# Fitting a nanobody to a DUF1795 protein

The nanobody in this series covers a patch of strands and loops on a DUF1795 domain-containing protein from Microbacteriaceae. The patch includes a loop rich in alanine and glycine, hydrophobic side chains on nearby strands, and several charged residues. All structures and outcomes here are computed, and none comes from an experiment.

Target sequence: MTGADTTTAGWRTRATAAGGFRVPAGWIDDDRTGALAVVRPEVAANPNGTFRENAVLSVVESAGDIVADSSNAIAEARAMLPWSHVVSVTPWPEGPFERRMQFLYEYEGVTVAVTKFTGTTRGGRVDLTCSAGLDTYPAMIGTFDSIAALSPLELLS

Starting nanobody: DVQLVESGGGLVQPGGSLRLSCAASGRTFIEHAMGWFRQAPGKEREFIGAITYRGGYTYYAVSEKGRFTISRDNSKNTLYLQMNSLRPEDTAVYYCAAHRRWGELSKEEDYAYWGQGTLVTVSS

Predicted starting complex, target first:
């Protein structure tokens, strides 16, 4: 038996219709209309404005299969204004989600880097959208992958 | 849509047990996470717990403290609530409900279909 590794100590799980949403230790609920969200807490006031890392779990209408759902997710990322750039789309064999996409977009002058995981459930297409400012994103990728891998979601396979 | 009918309520002594059933009609039962709620006289309806549509994850309100177990049998279109160590304060009308589609399992407004309820009375 070997369970959690030390990088997940103190993590919690939020209960959803599709299963559990595993969230990093100390991150704060910041739900949006139609979505569950968590954000990294502010450590101290930052007069220069710092993009707060976040993870958003949402459900949208499914196209009926993971290939179609993935295509729609790519189209949505490409449609973000004023610009966006899809960096990669790959199968995700290490967790309950089936596709992993990385893309960049601009939000209020900040380049935001995103890892987005997509899976199809009976309740719809489930997206896990994990975002960081581009400068902190390399350090956050492992955390984002862990959220996806450790969330006990009931996805179609 | 799904129609829900609870059964198994009745009078039980303190410390006793009951198993409530919620029979679903229609072909969409497996598309819904399911929840149990209760409403005691004069109080707001209260979330007890819920189960995902395949049964792989269950969530319980902190107040039940491990006395209640939720399960589902998708081959029989039936949701269950096993209640143990019952107390007089568990007296309430118990409702099963089907979660609309998405959202947190504890939010009553996210449940679209409801049974009419079954009365549980815990009394000496």

Numbering runs sequentially along each chain, without an antibody scheme. Every change is made in the binder, on the best design so far, and carried forward only if the new design outranks it.

## Where CDR2 and CDR3 meet the target

What does Y57W+G103Y do? Binder Tyr57 rests against target Thr13, Ala15, Gly19, Gly20 and Pro152, while binder Gly103 shares a backbone hydrogen bond with target Ala17. Predicted affinity is far lower. No reliable pose emerges, and either enlarged side chain could be responsible.

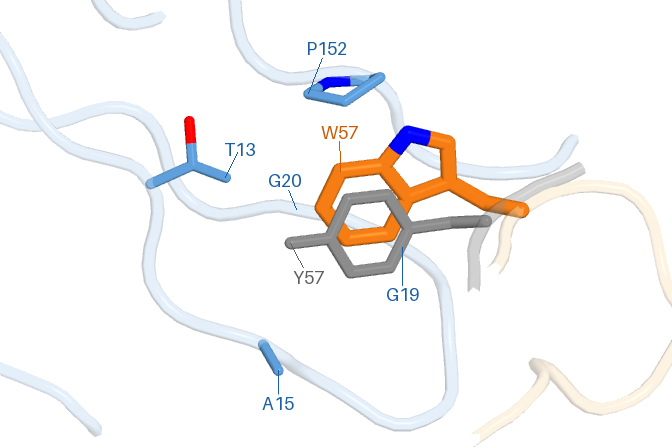
Y57W, with the old side chain gray, the new one orange, and target Thr13, Ala15, Gly19, Gly20 and Pro152 blue. Only one of the repeated predictions is pictured each time, with dashes for its possible hydrogen bonds; the text goes by what most predictions agree on, which may be fewer bonds.

How does R54P+E104S fare? Binder Arg54 lies near target Arg122 and bonds through its backbone to target Glu154; binder Glu104 forms a salt bridge with target Arg14. The design ranks far lower, with no dependable placement. Proline lacks a backbone NH and serine a charge, so either loss may matter.

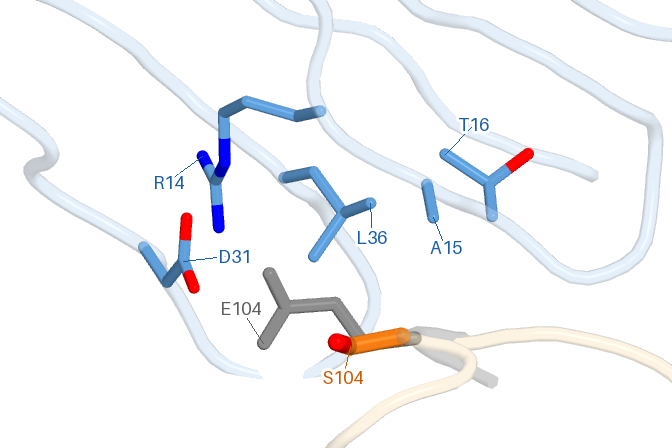
E104S beside target Arg14, Asp31 and Leu36.

What about G55L, at a glycine that only grazes target Glu154? Predicted binding is sharply reduced. The complex becomes uncertain, perhaps because this part of CDR2 needs backbone angles that come easily only to glycine.

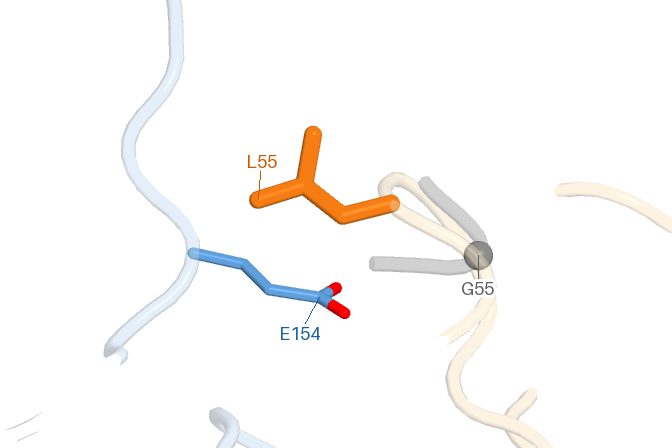
G55L next to target Glu154.

And G103I, at the glycine bonded to the backbone of target Ala17? It is expected to hurt badly. No convincing pose remains, and the branched side chain may distort the loop or crowd its surroundings.

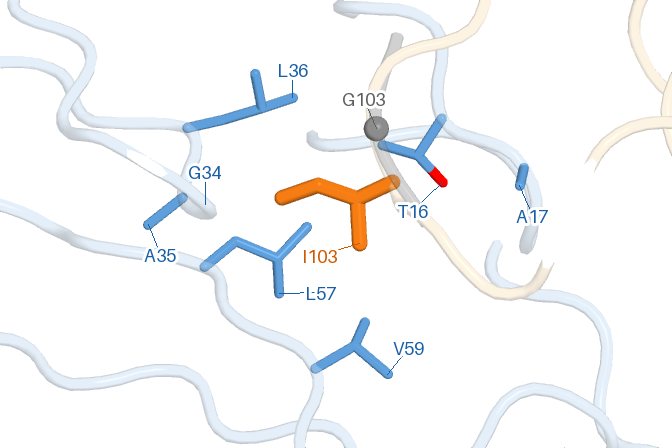
G103I among target Ala17, Leu36, Leu57 and Val59.

What happens when R54E reverses the positive charge near target Arg122? Predicted affinity is higher, and the change is kept. Binder Glu54 forms a salt bridge with that arginine and retains the backbone bond to target Glu154. Replacing repulsion with attraction is the likely benefit.

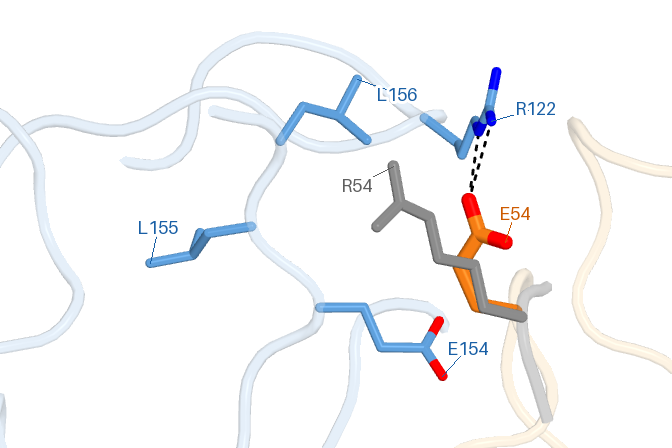
R54E with target Arg122 and Glu154.

Where does Y57N+W102P land? Binder Tyr57 covers target Gly19 and Gly20, while binder Trp102 contacts target Leu36, Leu57, Ser58 and Val59 and bonds to the backbone of target Gly34. The pair underperforms heavily in silico, leaving no trustworthy pose. Lost packing or proline's rigidity could explain it.

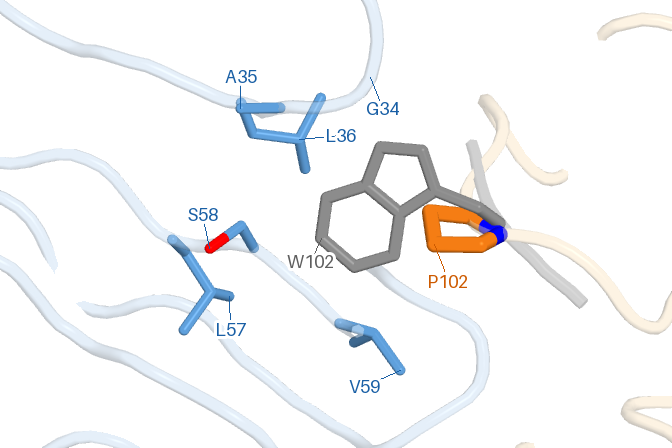
W102P laid onto the earlier design's pose, near target Gly34, Leu36, Leu57 and Val59.

## Around the target's alanine-rich loop

What comes of I30R+A33P in CDR1, where the isoleucine touches target Arg122 and the alanine touches target Ala17? Predicted binding is greatly improved, and both changes join R54E. Binder Pro33 keeps the alanine contact, while binder Arg30 puts a like charge near target Arg122. These contacts do not explain the gain. Proline may steady the loop, but neither change is tested alone.

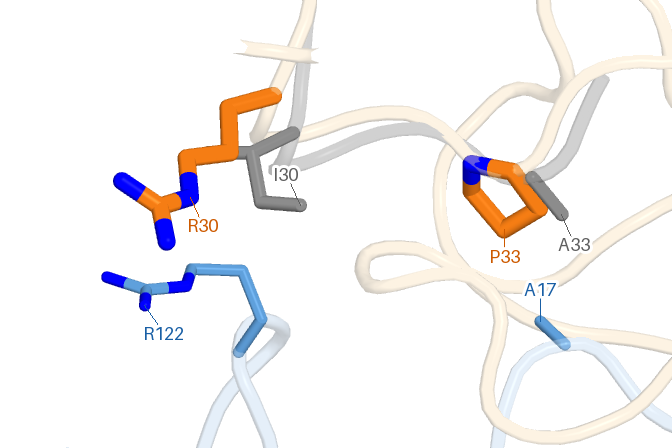
I30R+A33P with target Ala17 and Arg122.

How does E104D compare, shortening the side chain that pairs with target Arg14 and leans on target Leu36? It ranks far lower. Aspartate keeps the salt bridge but loses the leucine contact, suggesting that glutamate's extra methylene supplies useful reach and packing.

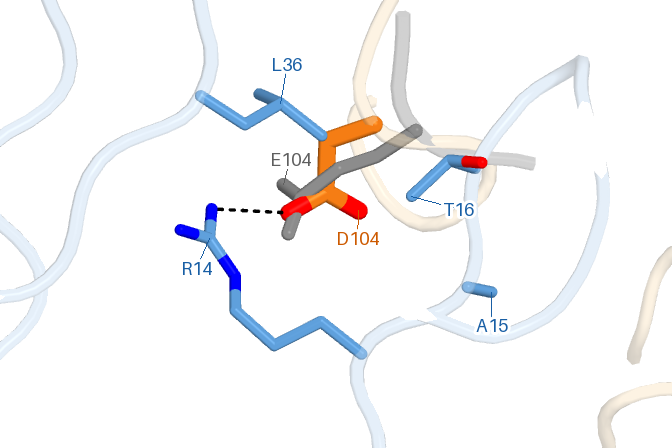
E104D near target Arg14 and Leu36.

What does T52S do to a position that touches and hydrogen-bonds to target Glu154? Predicted affinity falls steeply. Serine preserves both interactions, so the contacts leave the drop unexplained. Threonine's methyl group might help orient the hydroxyl.

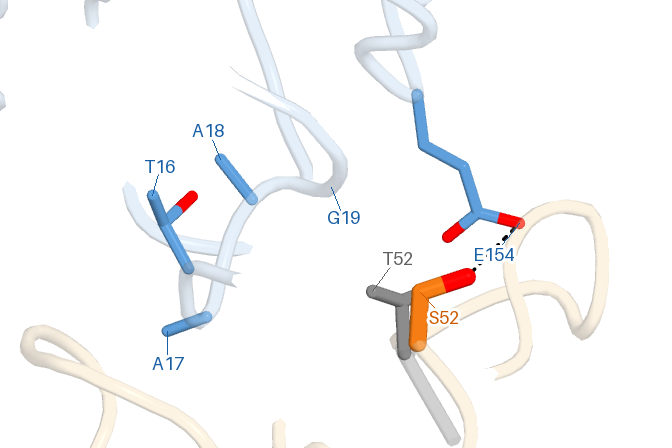
T52S beside target Ala17, Ala18 and Glu154.

What if G103A adds just a methyl to the glycine bonded to target Ala17? The design underperforms severely in silico and cannot be placed reliably. Sensitivity to so small an addition hints that backbone shape matters here.

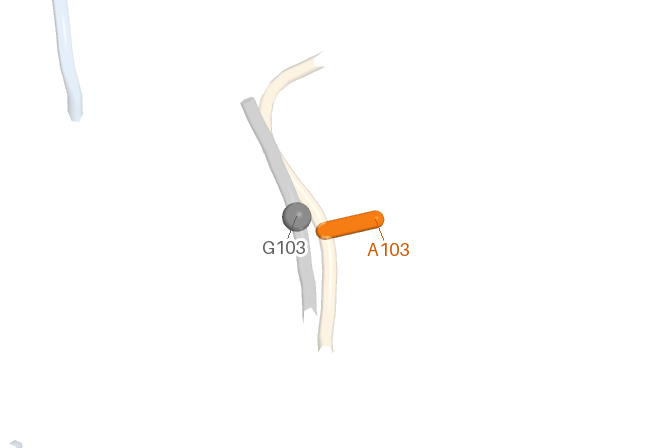
G103A, with no target residue close enough to be drawn.

How about Y57V+R101L? The tyrosine lies over target Ala15, Gly19, Gly20 and Pro152, whereas the arginine only brushes target Ala17. Predicted binding is much reduced, with no settled pose. Losing the broad ring is a plausible cause, though the two effects cannot be separated.

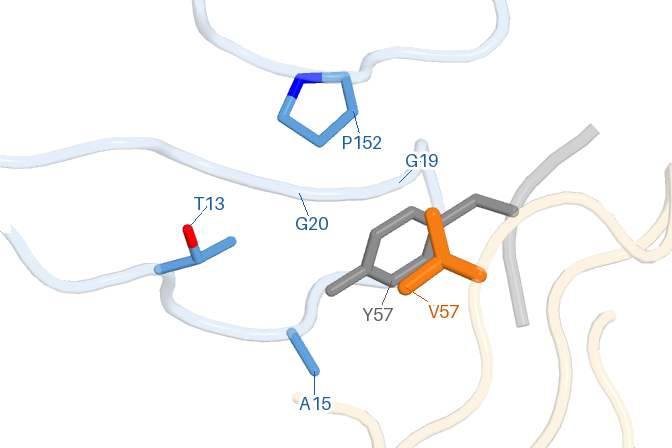
Y57V with target Ala15, Gly19, Gly20 and Pro152.

What follows from T52K, which puts a positive charge where threonine bonds to target Glu154? It is expected to hurt considerably. The pose is uncertain despite the complementary charges. Taken with the serine design, this suggests that the site depends on threonine's particular shape.

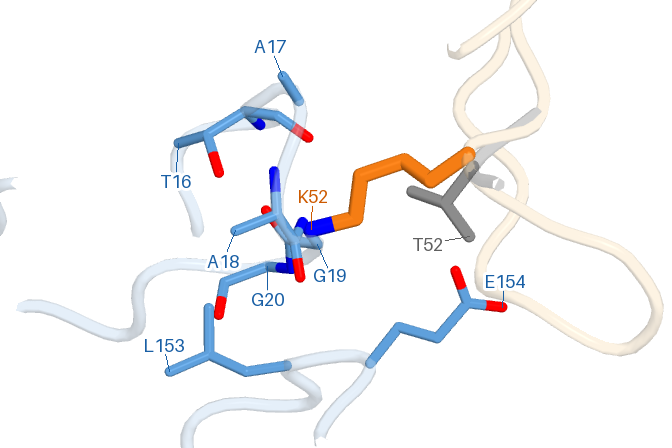
T52K laid onto the earlier design's pose, near target Ala17, Ala18 and Glu154.

How does G103R behave at the backbone link to target Ala17? It ranks far below the best design so far. The hydrogen bond survives, so its loss cannot be the explanation; strain in a loop suited to glycine remains possible.

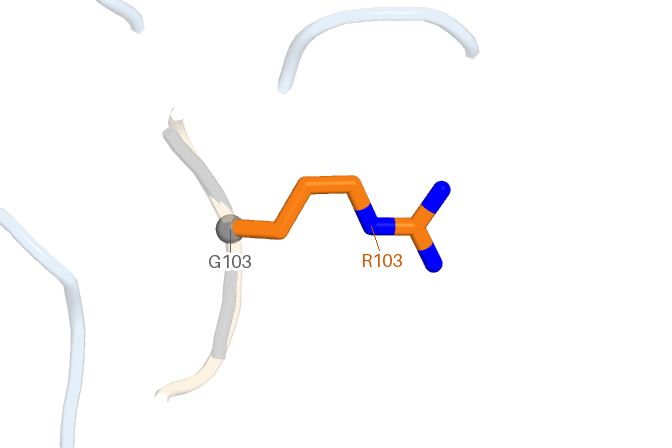
G103R, with no target residue near enough to appear.

## Packing on the target's loops and strands

What does Y57S do by removing the ring over target Ala15, Gly19, Gly20 and Pro152? Predicted affinity is much lower. Serine hydrogen-bonds to target Glu154 but gives up that packing. Glycines leave backbone exposed for a flat ring to lie on, and the new polar contacts apparently cannot compensate.

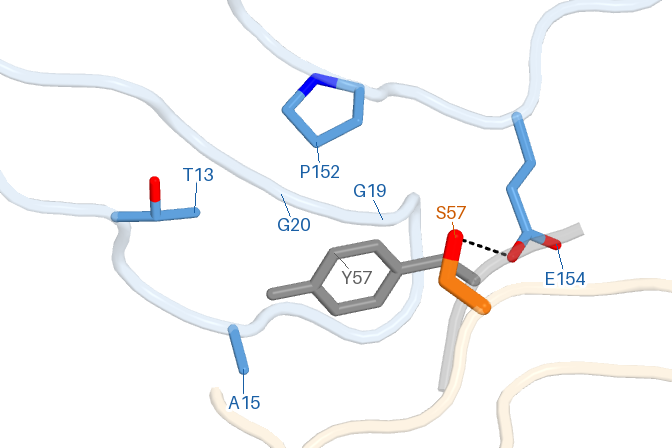
Y57S with target Gly19, Gly20, Pro152 and Glu154.

And G103L, another replacement for the glycine paired with target Ala17? Predicted binding drops sharply, and no reliable complex results. Small, hydrophobic and charged side chains have all fared poorly here, consistent with a need for glycine's backbone freedom.

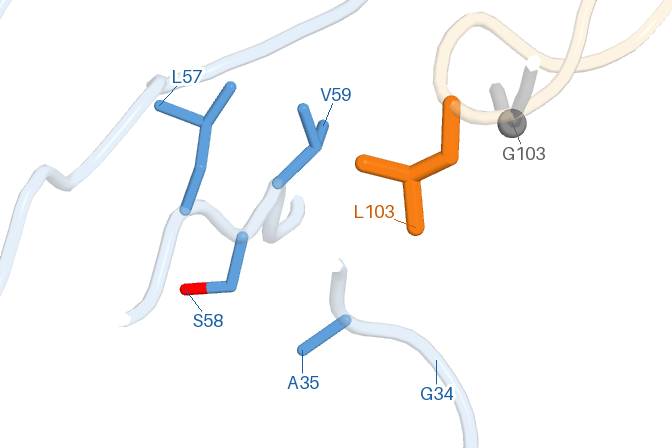
G103L near target Gly34, Ala35, Leu57 and Val59.

What is the effect of W102L+L105I? The tryptophan meets target Leu36 and Leu57 through Val59; binder Leu105 lies along target Ala15 through Ala17, with a backbone bond to Ala15. The design ranks far lower. Binder Leu102 loses target Leu36, binder Ile105 loses the backbone bond, and binder Tyr57 leaves the target's glycines. Isoleucine's branching near the backbone may shift the fit, but its role is not isolated.

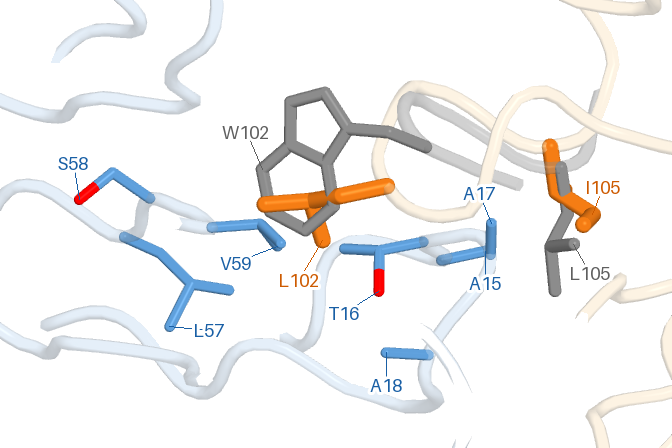
W102L+L105I with target Ala15, Thr16, Ala17, Leu57 and Val59.

What about W102M alone, replacing the tryptophan on that same strand surface? It outperforms the best design so far in silico and is carried forward. Binder Met102 rests only against target Val59, so added contact is not the reason. A flexible side chain may simply settle more easily.

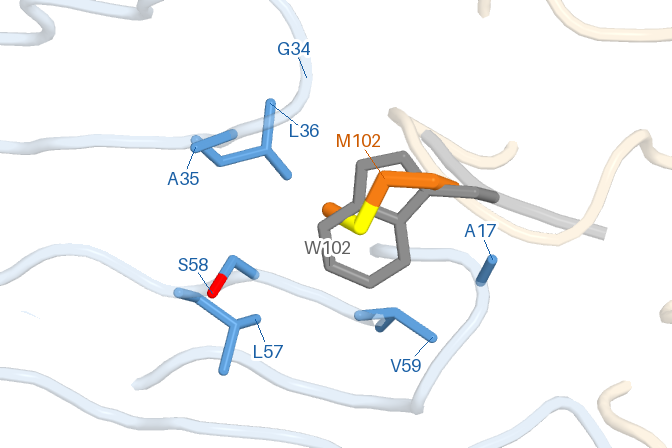
W102M beside target Leu36, Leu57, Ser58 and Val59.

## The charged patch beside CDR2

How does E54G+G56N fare? Binder Glu54 pairs with target Arg122, and both positions bond through their backbones to target Glu154. Predicted affinity is lower. The backbone bonds persist and the asparagine touches target Glu154, but the salt bridge disappears. That loss is a likely contributor, although either change could matter.

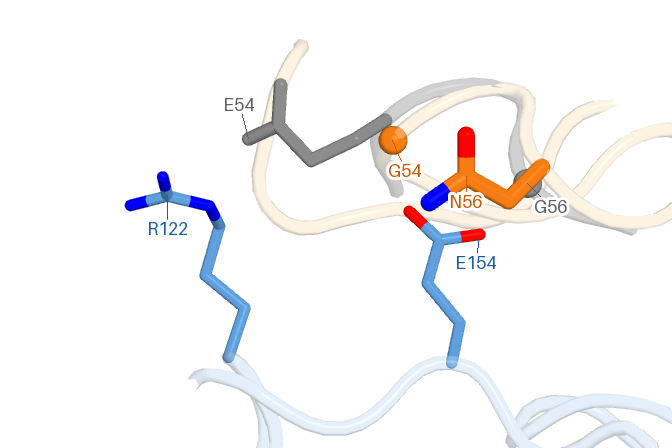
E54G+G56N with target Arg122 and Glu154.

## The whole interface

The best design overall carries I30R+A33P+R54E+W102M. It ranks far higher than the start, and its interface is predicted with confidence.

Final sequence: DVQLVESGGGLVQPGGSLRLSCAASGRTFREHPMGWFRQAPGKEREFIGAITYEGGYTYYAVSEKGRFTISRDNSKNTLYLQMNSLRPEDTAVYYCAAHRRMGELSKEEDYAYWGQGTLVTVSS

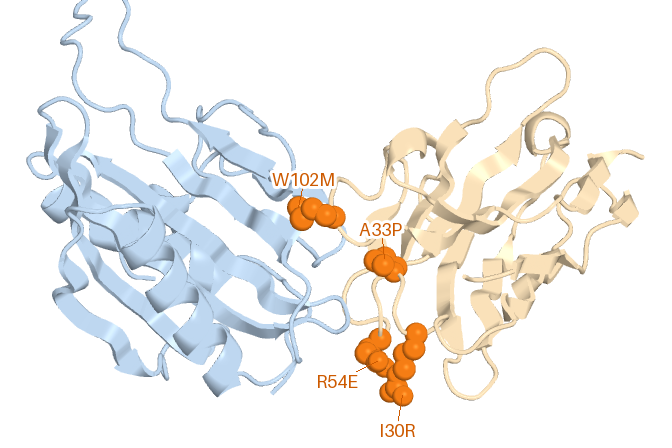
The final complex, with the target pale blue, the binder pale orange, and side chains that differ from the start as orange spheres.

In CDR3, the predictions favor backbone pairing with target Ala17 and Ala15, supplied by binder Gly103 and Leu105. They prefer glutamate at 104, long enough to reach both target Arg14 and Leu36, and flexible methionine over tryptophan at 102.

In CDR2, they favor threonine at 52 against target Glu154, an acidic residue at 54 facing target Arg122, glycine at 55, and tyrosine at 57 over the target's glycines. In CDR1, binder Arg30 and Pro33 are supported only as a pair.

The changes to avoid, by these predictions, are adding side chains at 55 or 103, stripping the ring from 57, and placing a positive charge at 54. Even conservative swaps at 52 and 104 are expected to hurt, so a binder should match this target's shape as well as its charges and hydrogen bonds.